Biochemist: The starting design is a nanobody against YunG from Bradyrhizobium.

The target sequence is: MSFDPDDVHRALCRAWSLATASQWTASNPAAGQCNVTSLLIHELFGGELLKTPLPAGEHFYNRIGGKRYDFTASQFDAPIDYLDLPASRADAERGATRDELAELRAAFGKRSSRSEG

The nanobody sequence is: QVQLQESGGGLVQPGGSLRLSCAASGFKFSHYAVSWVRQAPGEGREWVSTINWDGSRTYYADSVEGRFTIARDNVKNTLYLLMDSLKSDDTAVYYCARGDKRGGNGIPAYWGQGTQVTVSS

How does it sit on the target?

Structural biologist: All the structures and outcomes here are computed predictions, untested by experiment. Numbering runs sequentially along each chain, not by an antibody scheme.

The nanobody cups the target loop around Pro55 with its own Ser35, Val37, Trp47 and Pro108. In CDR2, Arg57 forms salt bridges with target Glu58 and Asp91, and Trp53 rests against target Arg94. CDR3 reaches target Ser22, Gln23, Ala31 and Glu100.

Biochemist: The first mutant has isoleucine in place of Thr58, a CDR2 residue with no steady target contact. Does that tighten or loosen the modelled complex?

Structural biologist: It tightens it, and this mutant becomes the working design. Ile58 makes no lasting contact with the target either, so the contacts don't explain the gain.

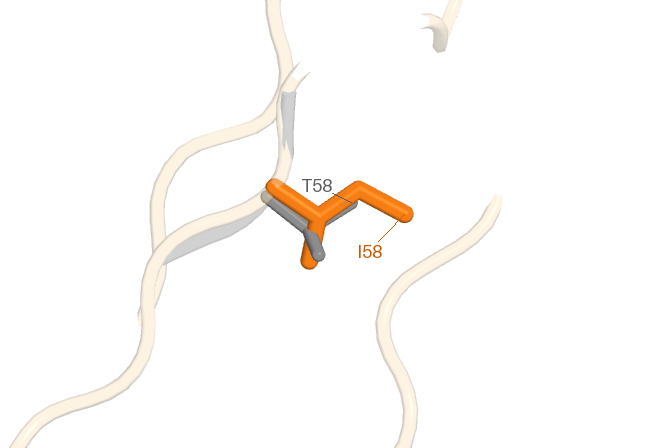
Isoleucine (orange) in place of binder Thr58 (gray), with no target residue, blue in these close-ups, near enough to draw. Here and below, any dashes link polar atoms that lie close in one sampled model; the text counts only contacts that most of the models share.

Biochemist: Next come alanine in place of binder Thr50 and histidine in place of Lys101. The threonine hydrogen-bonds to the backbone of target Leu54, while the lysine lies against target Gly95 and pairs with Glu100. Is it true that binding would be unaffected?

Structural biologist: No, predicted binding drops sharply, and no reliable pose emerges. Alanine has no hydroxyl and histidine is mostly uncharged, so losing the hydrogen bond, the salt bridge or both could be responsible.

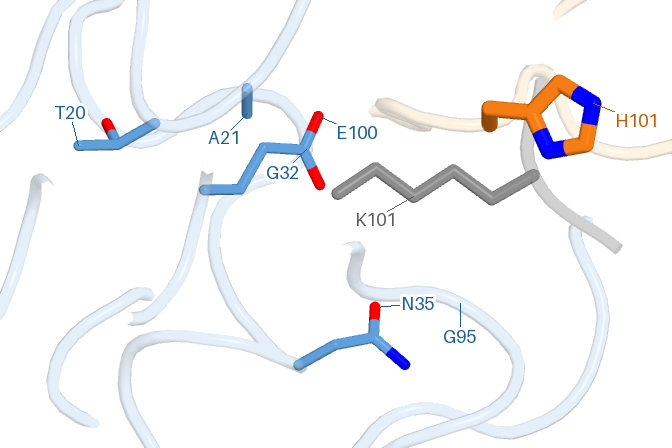
Histidine in place of binder Lys101, overlaid on the earlier pose, near target Gly95 and Glu100.

Biochemist: Glutamine in place of Arg102, a CDR3 residue that only grazes target Arg94: good idea or bad idea for binding?

Structural biologist: Bad idea; computed binding falls steeply, and the nanobody can't be placed with confidence. So faint a contact hardly explains that. Perhaps the positive charge matters to the loop's shape or to longer-range attraction.

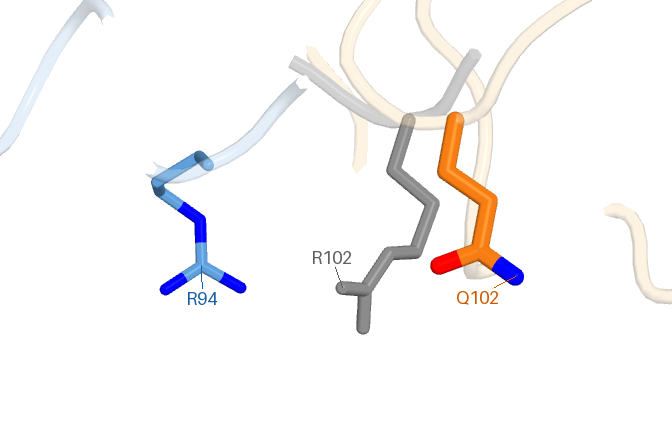
Glutamine in place of binder Arg102, beside target Arg94.

Biochemist: Ile107 in CDR3 nestles against target Ala31 and Gln75, and its backbone hydrogen-bonds to target Gln23. Is histidine in place of Ile107 bad news?

Structural biologist: Yes, very bad news for predicted binding. The mutant has no dependable pose. A flat, polar ring probably fits poorly where a branched hydrocarbon side chain sat.

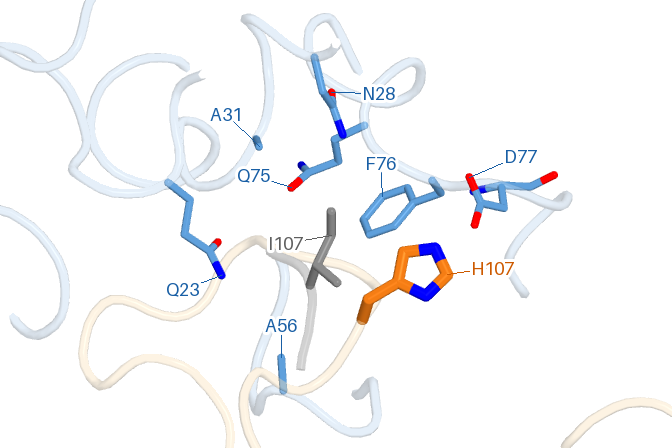
Histidine in place of binder Ile107, overlaid on the earlier pose, near target Gln23, Ala31 and Gln75.

Biochemist: Now take valine in place of Gly99 and methionine in place of Asn105, both in CDR3. The glycine brushes target Ala56, and the asparagine lightly meets target Gln23, Cys34, Asn35, Ala56 and Glu58. Relative to the working design, would you expect higher or lower binding?

Structural biologist: Much lower, the prediction says, with the pose left uncertain. Valine could crowd the loop, or methionine could be unsuited to a largely polar spot, but their effects can't be separated.

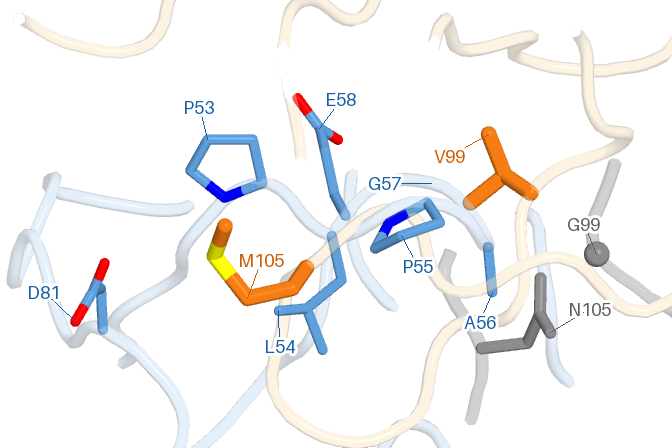
Methionine in place of binder Asn105 and valine in place of Gly99, overlaid on the earlier pose, near target Pro53 through Glu58.

Biochemist: What about glutamine in place of His31 in CDR1, with isoleucine in place of Lys101? The histidine's backbone hydrogen-bonds to target Arg94, and the lysine meets target Gly95 and Glu100. Do they do anything to binding at all?

Structural biologist: Yes, they greatly weaken it in the model, and no convincing complex forms. Glutamine could still offer the backbone bond, whereas isoleucine cannot make a salt bridge. That makes the lysine's loss my suspect, though it isn't isolated.

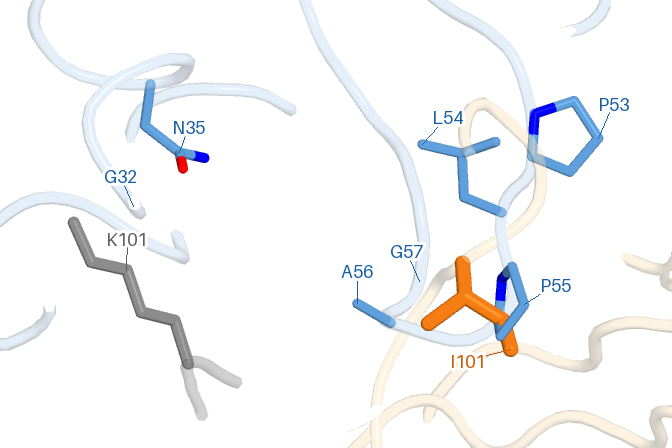
Isoleucine in place of binder Lys101, overlaid on the earlier pose, with target Gly32, Asn35 and Pro53 through Gly57.

Biochemist: Asp100 in CDR3 hydrogen-bonds to target Ser22 and leans on Gln23. Does glycine in place of Asp100 tighten or loosen the modelled complex?

Structural biologist: It loosens it greatly, leaving no trustworthy pose. Glycine removes the side chain and adds flexibility, so CDR3 probably loses an anchor on that target loop.

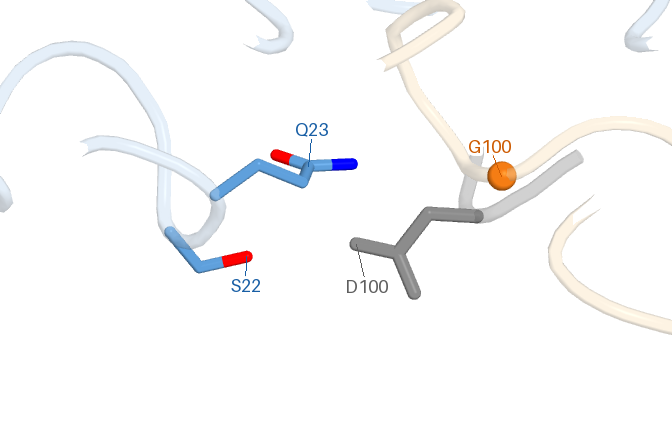
Glycine in place of binder Asp100, beside target Ser22 and Gln23.

Biochemist: Suppose the binder has aspartate in place of His31 and phenylalanine in place of Lys101. The old contacts are again the backbone bond to target Arg94 and the lysine's hold on target Gly95 and Glu100. Would binding be unaffected?

Structural biologist: No, it is predicted to drop a long way, and the placement becomes unreliable. Like histidine and isoleucine, phenylalanine lacks lysine's flexible, charged arm. That may be the common cause, although each of those mutants carries another substitution.

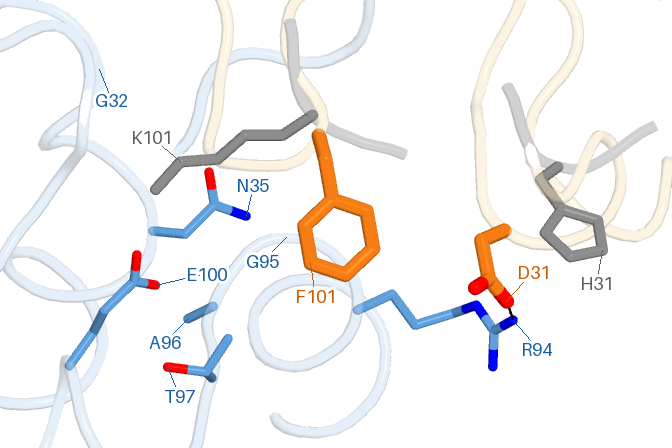
Phenylalanine in place of binder Lys101 and aspartate in place of His31, near target Arg94, Gly95 and Glu100.

Biochemist: In CDR3, Gly103 skims target Gly57, Glu58, Arg94 and Gly95, while Pro108 sits against target Pro55 and Ala56. Leucine in place of each: good idea or bad?

Structural biologist: Bad; expected affinity falls heavily, and the model settles on no clear pose. There may be no room for a side chain at 103, or the loop may need proline's stiffness at 108.

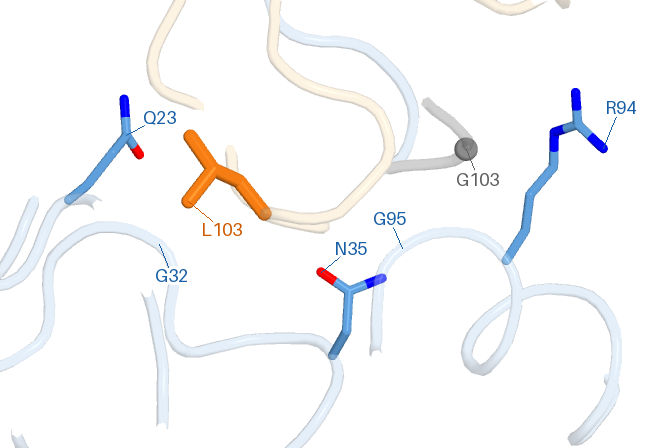
Leucine in place of binder Gly103, overlaid on the earlier pose, near target Asn35, Arg94 and Gly95.

Biochemist: Ser35 in CDR1 hydrogen-bonds to the backbone of target Leu54 and Pro55, and presses against that proline. Is valine in place of Ser35 bad news?

Structural biologist: Yes, predicted binding is far weaker, with no credible pose. Valine is bulkier and has no hydroxyl, so it likely crowds the target loop while leaving its backbone without a partner.

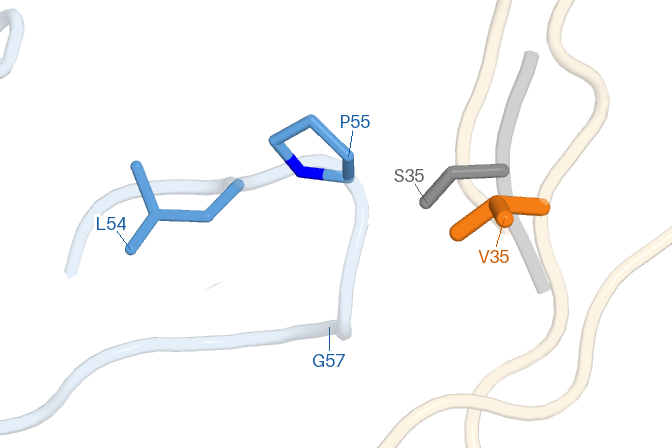
Valine in place of binder Ser35, beside target Leu54, Pro55 and Gly57.

Biochemist: Consider aspartate in place of binder His31 with lysine in place of Arg102. The histidine bonds to target Arg94 through its backbone, and the arginine just brushes that same residue. Would these raise or lower binding relative to the working design?

Structural biologist: Raise it, most likely, and by a large predicted margin. This becomes the working design, with Ile58 retained. Asp31 keeps the backbone bond, and Lys102 lightly touches target Arg94 and Gly95.

The contacts change too little to explain the gain. Aspartate may complement the positive charge of target Arg94, though no salt bridge appears, and lysine preserves the charge that glutamine removed at 102. Neither can take sole credit, and Asp31 wasn't enough when paired with Phe101.

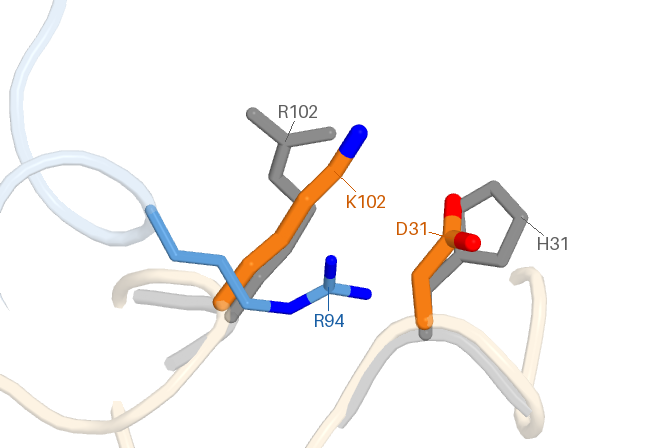
Lysine in place of binder Arg102 and aspartate in place of His31, beside target Arg94.

Biochemist: On that design, put arginine in place of Ser35 and tyrosine in place of Gly99. The serine bonds to the backbone of target Leu54 and Pro55, and the glycine grazes target Ala56. Is it true that binding would stay the same?

Structural biologist: No, computed binding drops severely, and the pose is unresolved. Both substitutions put large side chains where small residues adjoin the target loop, so crowding is plausible, along with the loss of serine's hydrogen bonds.

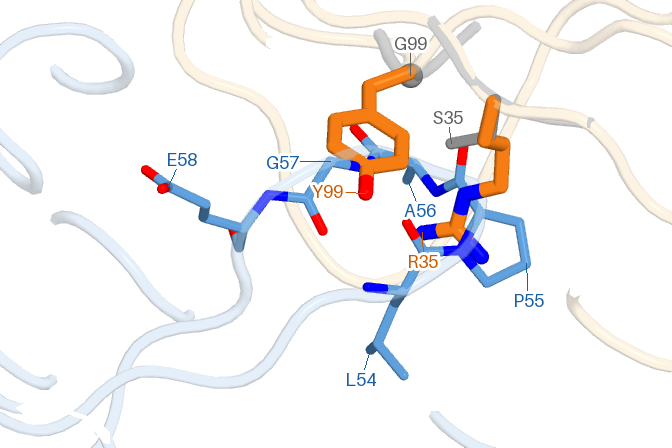
Arginine in place of binder Ser35 and tyrosine in place of Gly99, overlaid on the earlier pose, near target Leu54 through Glu58.

Biochemist: Binder Thr50 bonds to the backbone of target Leu54, and binder Pro108 rests on target Pro55 and Ala56. Isoleucine in place of Thr50 with valine in place of Pro108: good idea or bad?

Structural biologist: Bad idea; predicted binding drops. Val108 keeps the proline's partners, and Ile50 lies against target Gly57 but lacks threonine's hydrogen bond. Binder Ser35 also loses its bond to target Leu54, and Ile107 its packing against target Gln75. The new nonpolar contact apparently doesn't repay those losses, though either substitution could contribute.

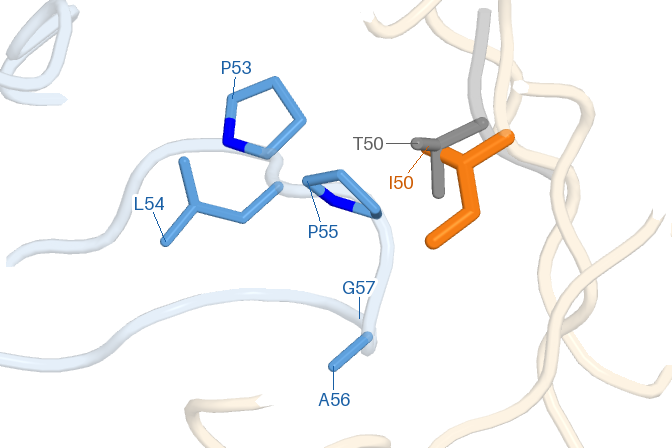
Isoleucine in place of binder Thr50, beside target Pro53 through Gly57.

Biochemist: Back in CDR3, we have glutamate in place of Ala97 and asparagine in place of Ile107. The alanine just reaches target Pro55; the isoleucine meets target Ala31 and Gln75, with a backbone bond to Gln23. Is this pair bad news?

Structural biologist: Yes, the model finds it far worse and gives no firm placement. Glutamate may bury a charge near the target's proline. Asparagine, like histidine earlier, may be too polar for position 107.

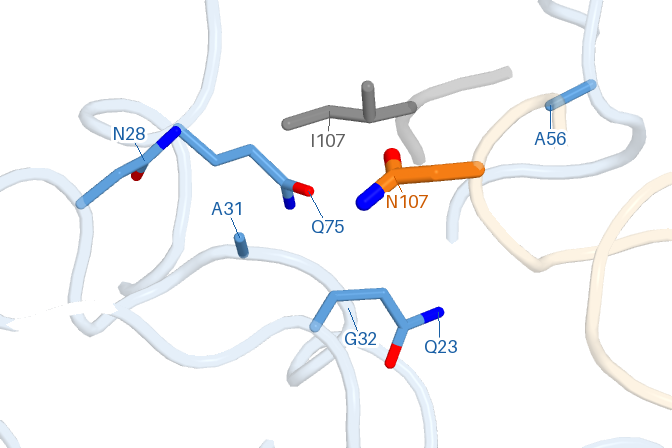
Asparagine in place of binder Ile107, near target Gln23, Ala31 and Gln75.

Biochemist: How about glycine in place of binder Lys101 and alanine in place of Pro108? The lysine engages target Gly95 and Glu100, and the proline target Pro55 and Ala56. Would expected binding rise or fall?

Structural biologist: Fall, most likely, and a long way. The pose shifts, the salt bridge to target Glu100 is gone, Gly101 only skims target Gln23, and Ala108 scarcely reaches the proline's partners. Elsewhere, binder Asp31 loses its bond to target Arg94, Ser35 its bond to target Leu54, and Arg57 its salt bridge to target Glu58. Trimming both CDR3 residues seems to unsettle the wider interface.

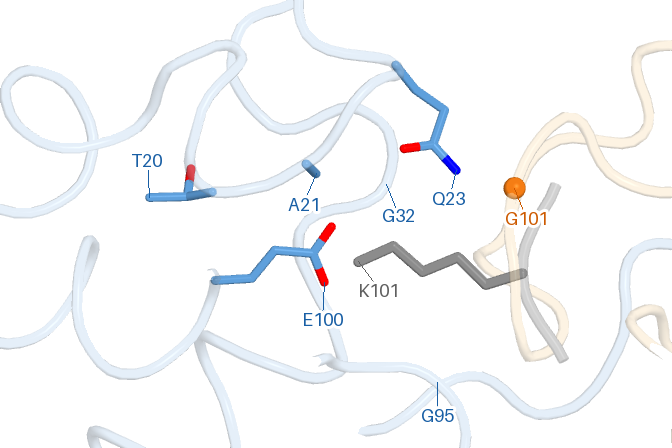
Glycine in place of binder Lys101, with target Gln23, Gly95 and Glu100.

Biochemist: Gly104 in CDR3 makes glancing contact with target Asn35, Ala56, Gly57 and Glu58. Does proline in place of Gly104 do anything at all?

Structural biologist: Yes, it weakens predicted binding drastically, and no pose is convincing. Proline restricts the backbone and removes its amide hydrogen, so the loop probably can't adopt the shape that glycine allows.

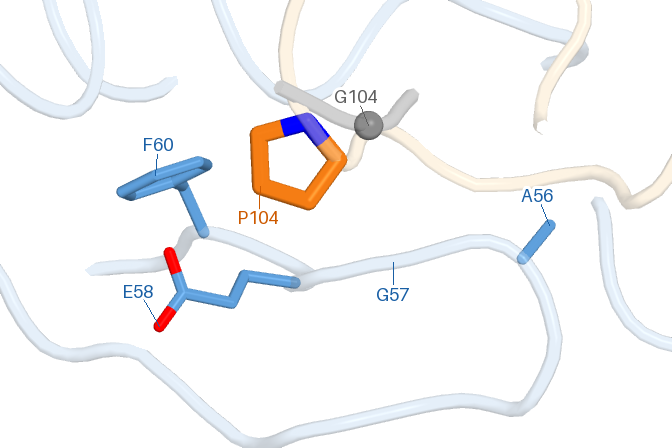
Proline in place of binder Gly104, near target Ala56, Gly57, Glu58 and Phe60.

Biochemist: Take leucine in place of binder Ala97 and tyrosine in place of Asp100. The alanine brushes target Pro55, and the aspartate bonds to target Ser22 and lies against Gln23. Is the modelled complex tighter or looser?

Structural biologist: Much looser, with no reliable arrangement. Together with the glycine result at 100, this suggests that the aspartate itself is useful, though leucine could also overfill the space at 97.

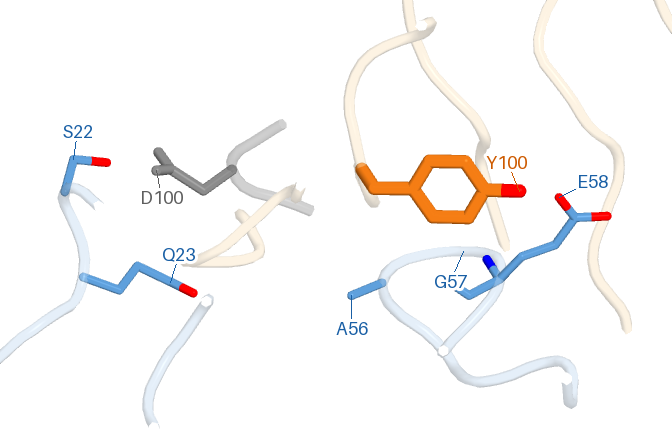
Tyrosine in place of binder Asp100, overlaid on the earlier pose, near target Ser22 and Gln23.

Biochemist: Trp53 in CDR2 lies against target Arg94. Is it true that proline in place of Trp53 would leave binding unaffected?

Structural biologist: No, predicted binding drops steeply. Pro53 has no steady target contact. Binder Asp31 also loses its bond to target Arg94, Ser35 its bond to target Leu54, and Lys101 its contact with target Gly95. A broad aromatic ring suits arginine's flat, charged end, so its removal likely costs a support, and proline may also distort CDR2.

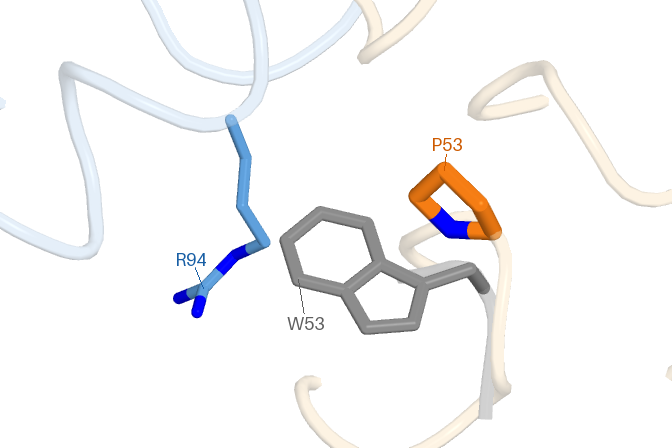
Proline in place of binder Trp53, with target Arg94.

Biochemist: Which design comes out best overall?

Structural biologist: The one with isoleucine in place of Thr58, aspartate in place of His31 and lysine in place of Arg102. It is predicted to bind far better than the start, and its interface is modelled with confidence.

Its sequence is: QVQLQESGGGLVQPGGSLRLSCAASGFKFSDYAVSWVRQAPGEGREWVSTINWDGSRIYYADSVEGRFTIARDNVKNTLYLLMDSLKSDDTAVYYCARGDKKGGNGIPAYWGQGTQVTVSS

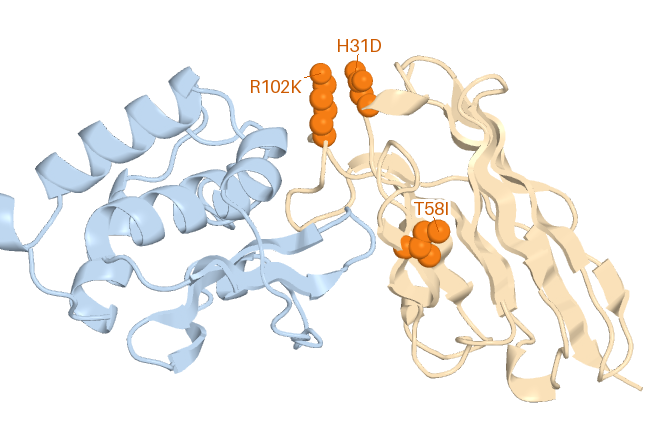
The whole final complex, with the target pale blue, the binder pale orange and the side chains that differ from the start as orange spheres.

Biochemist: So what does this target want from a binder?

Structural biologist: The predictions favor a snug cradle for target Leu54 and Pro55, with small hydroxyl side chains at binder positions 35 and 50 to bond to the backbone, and packing from Val37, Trp47 and Pro108. Binder Arg57 and Tyr59 hold target Glu58, although they, like Val37 and Trp47, are never varied here.

Near target Arg94, the predictions favor tryptophan at binder position 53, and aspartate at 31 together with lysine at 102. In the rest of CDR3, they favor Asp100 for target Ser22, a positive Lys101 for target Glu100, and a nonpolar Ile107 against target Ala31 and Gln75. Isoleucine at binder position 58 helps without steady contact.

They disfavor removing those hydroxyls or charges, polar residues at 107, and proline at 53 or 104. Added bulk at binder Ala97, Gly99 and Gly103 also looks best avoided, though that evidence comes only from paired substitutions.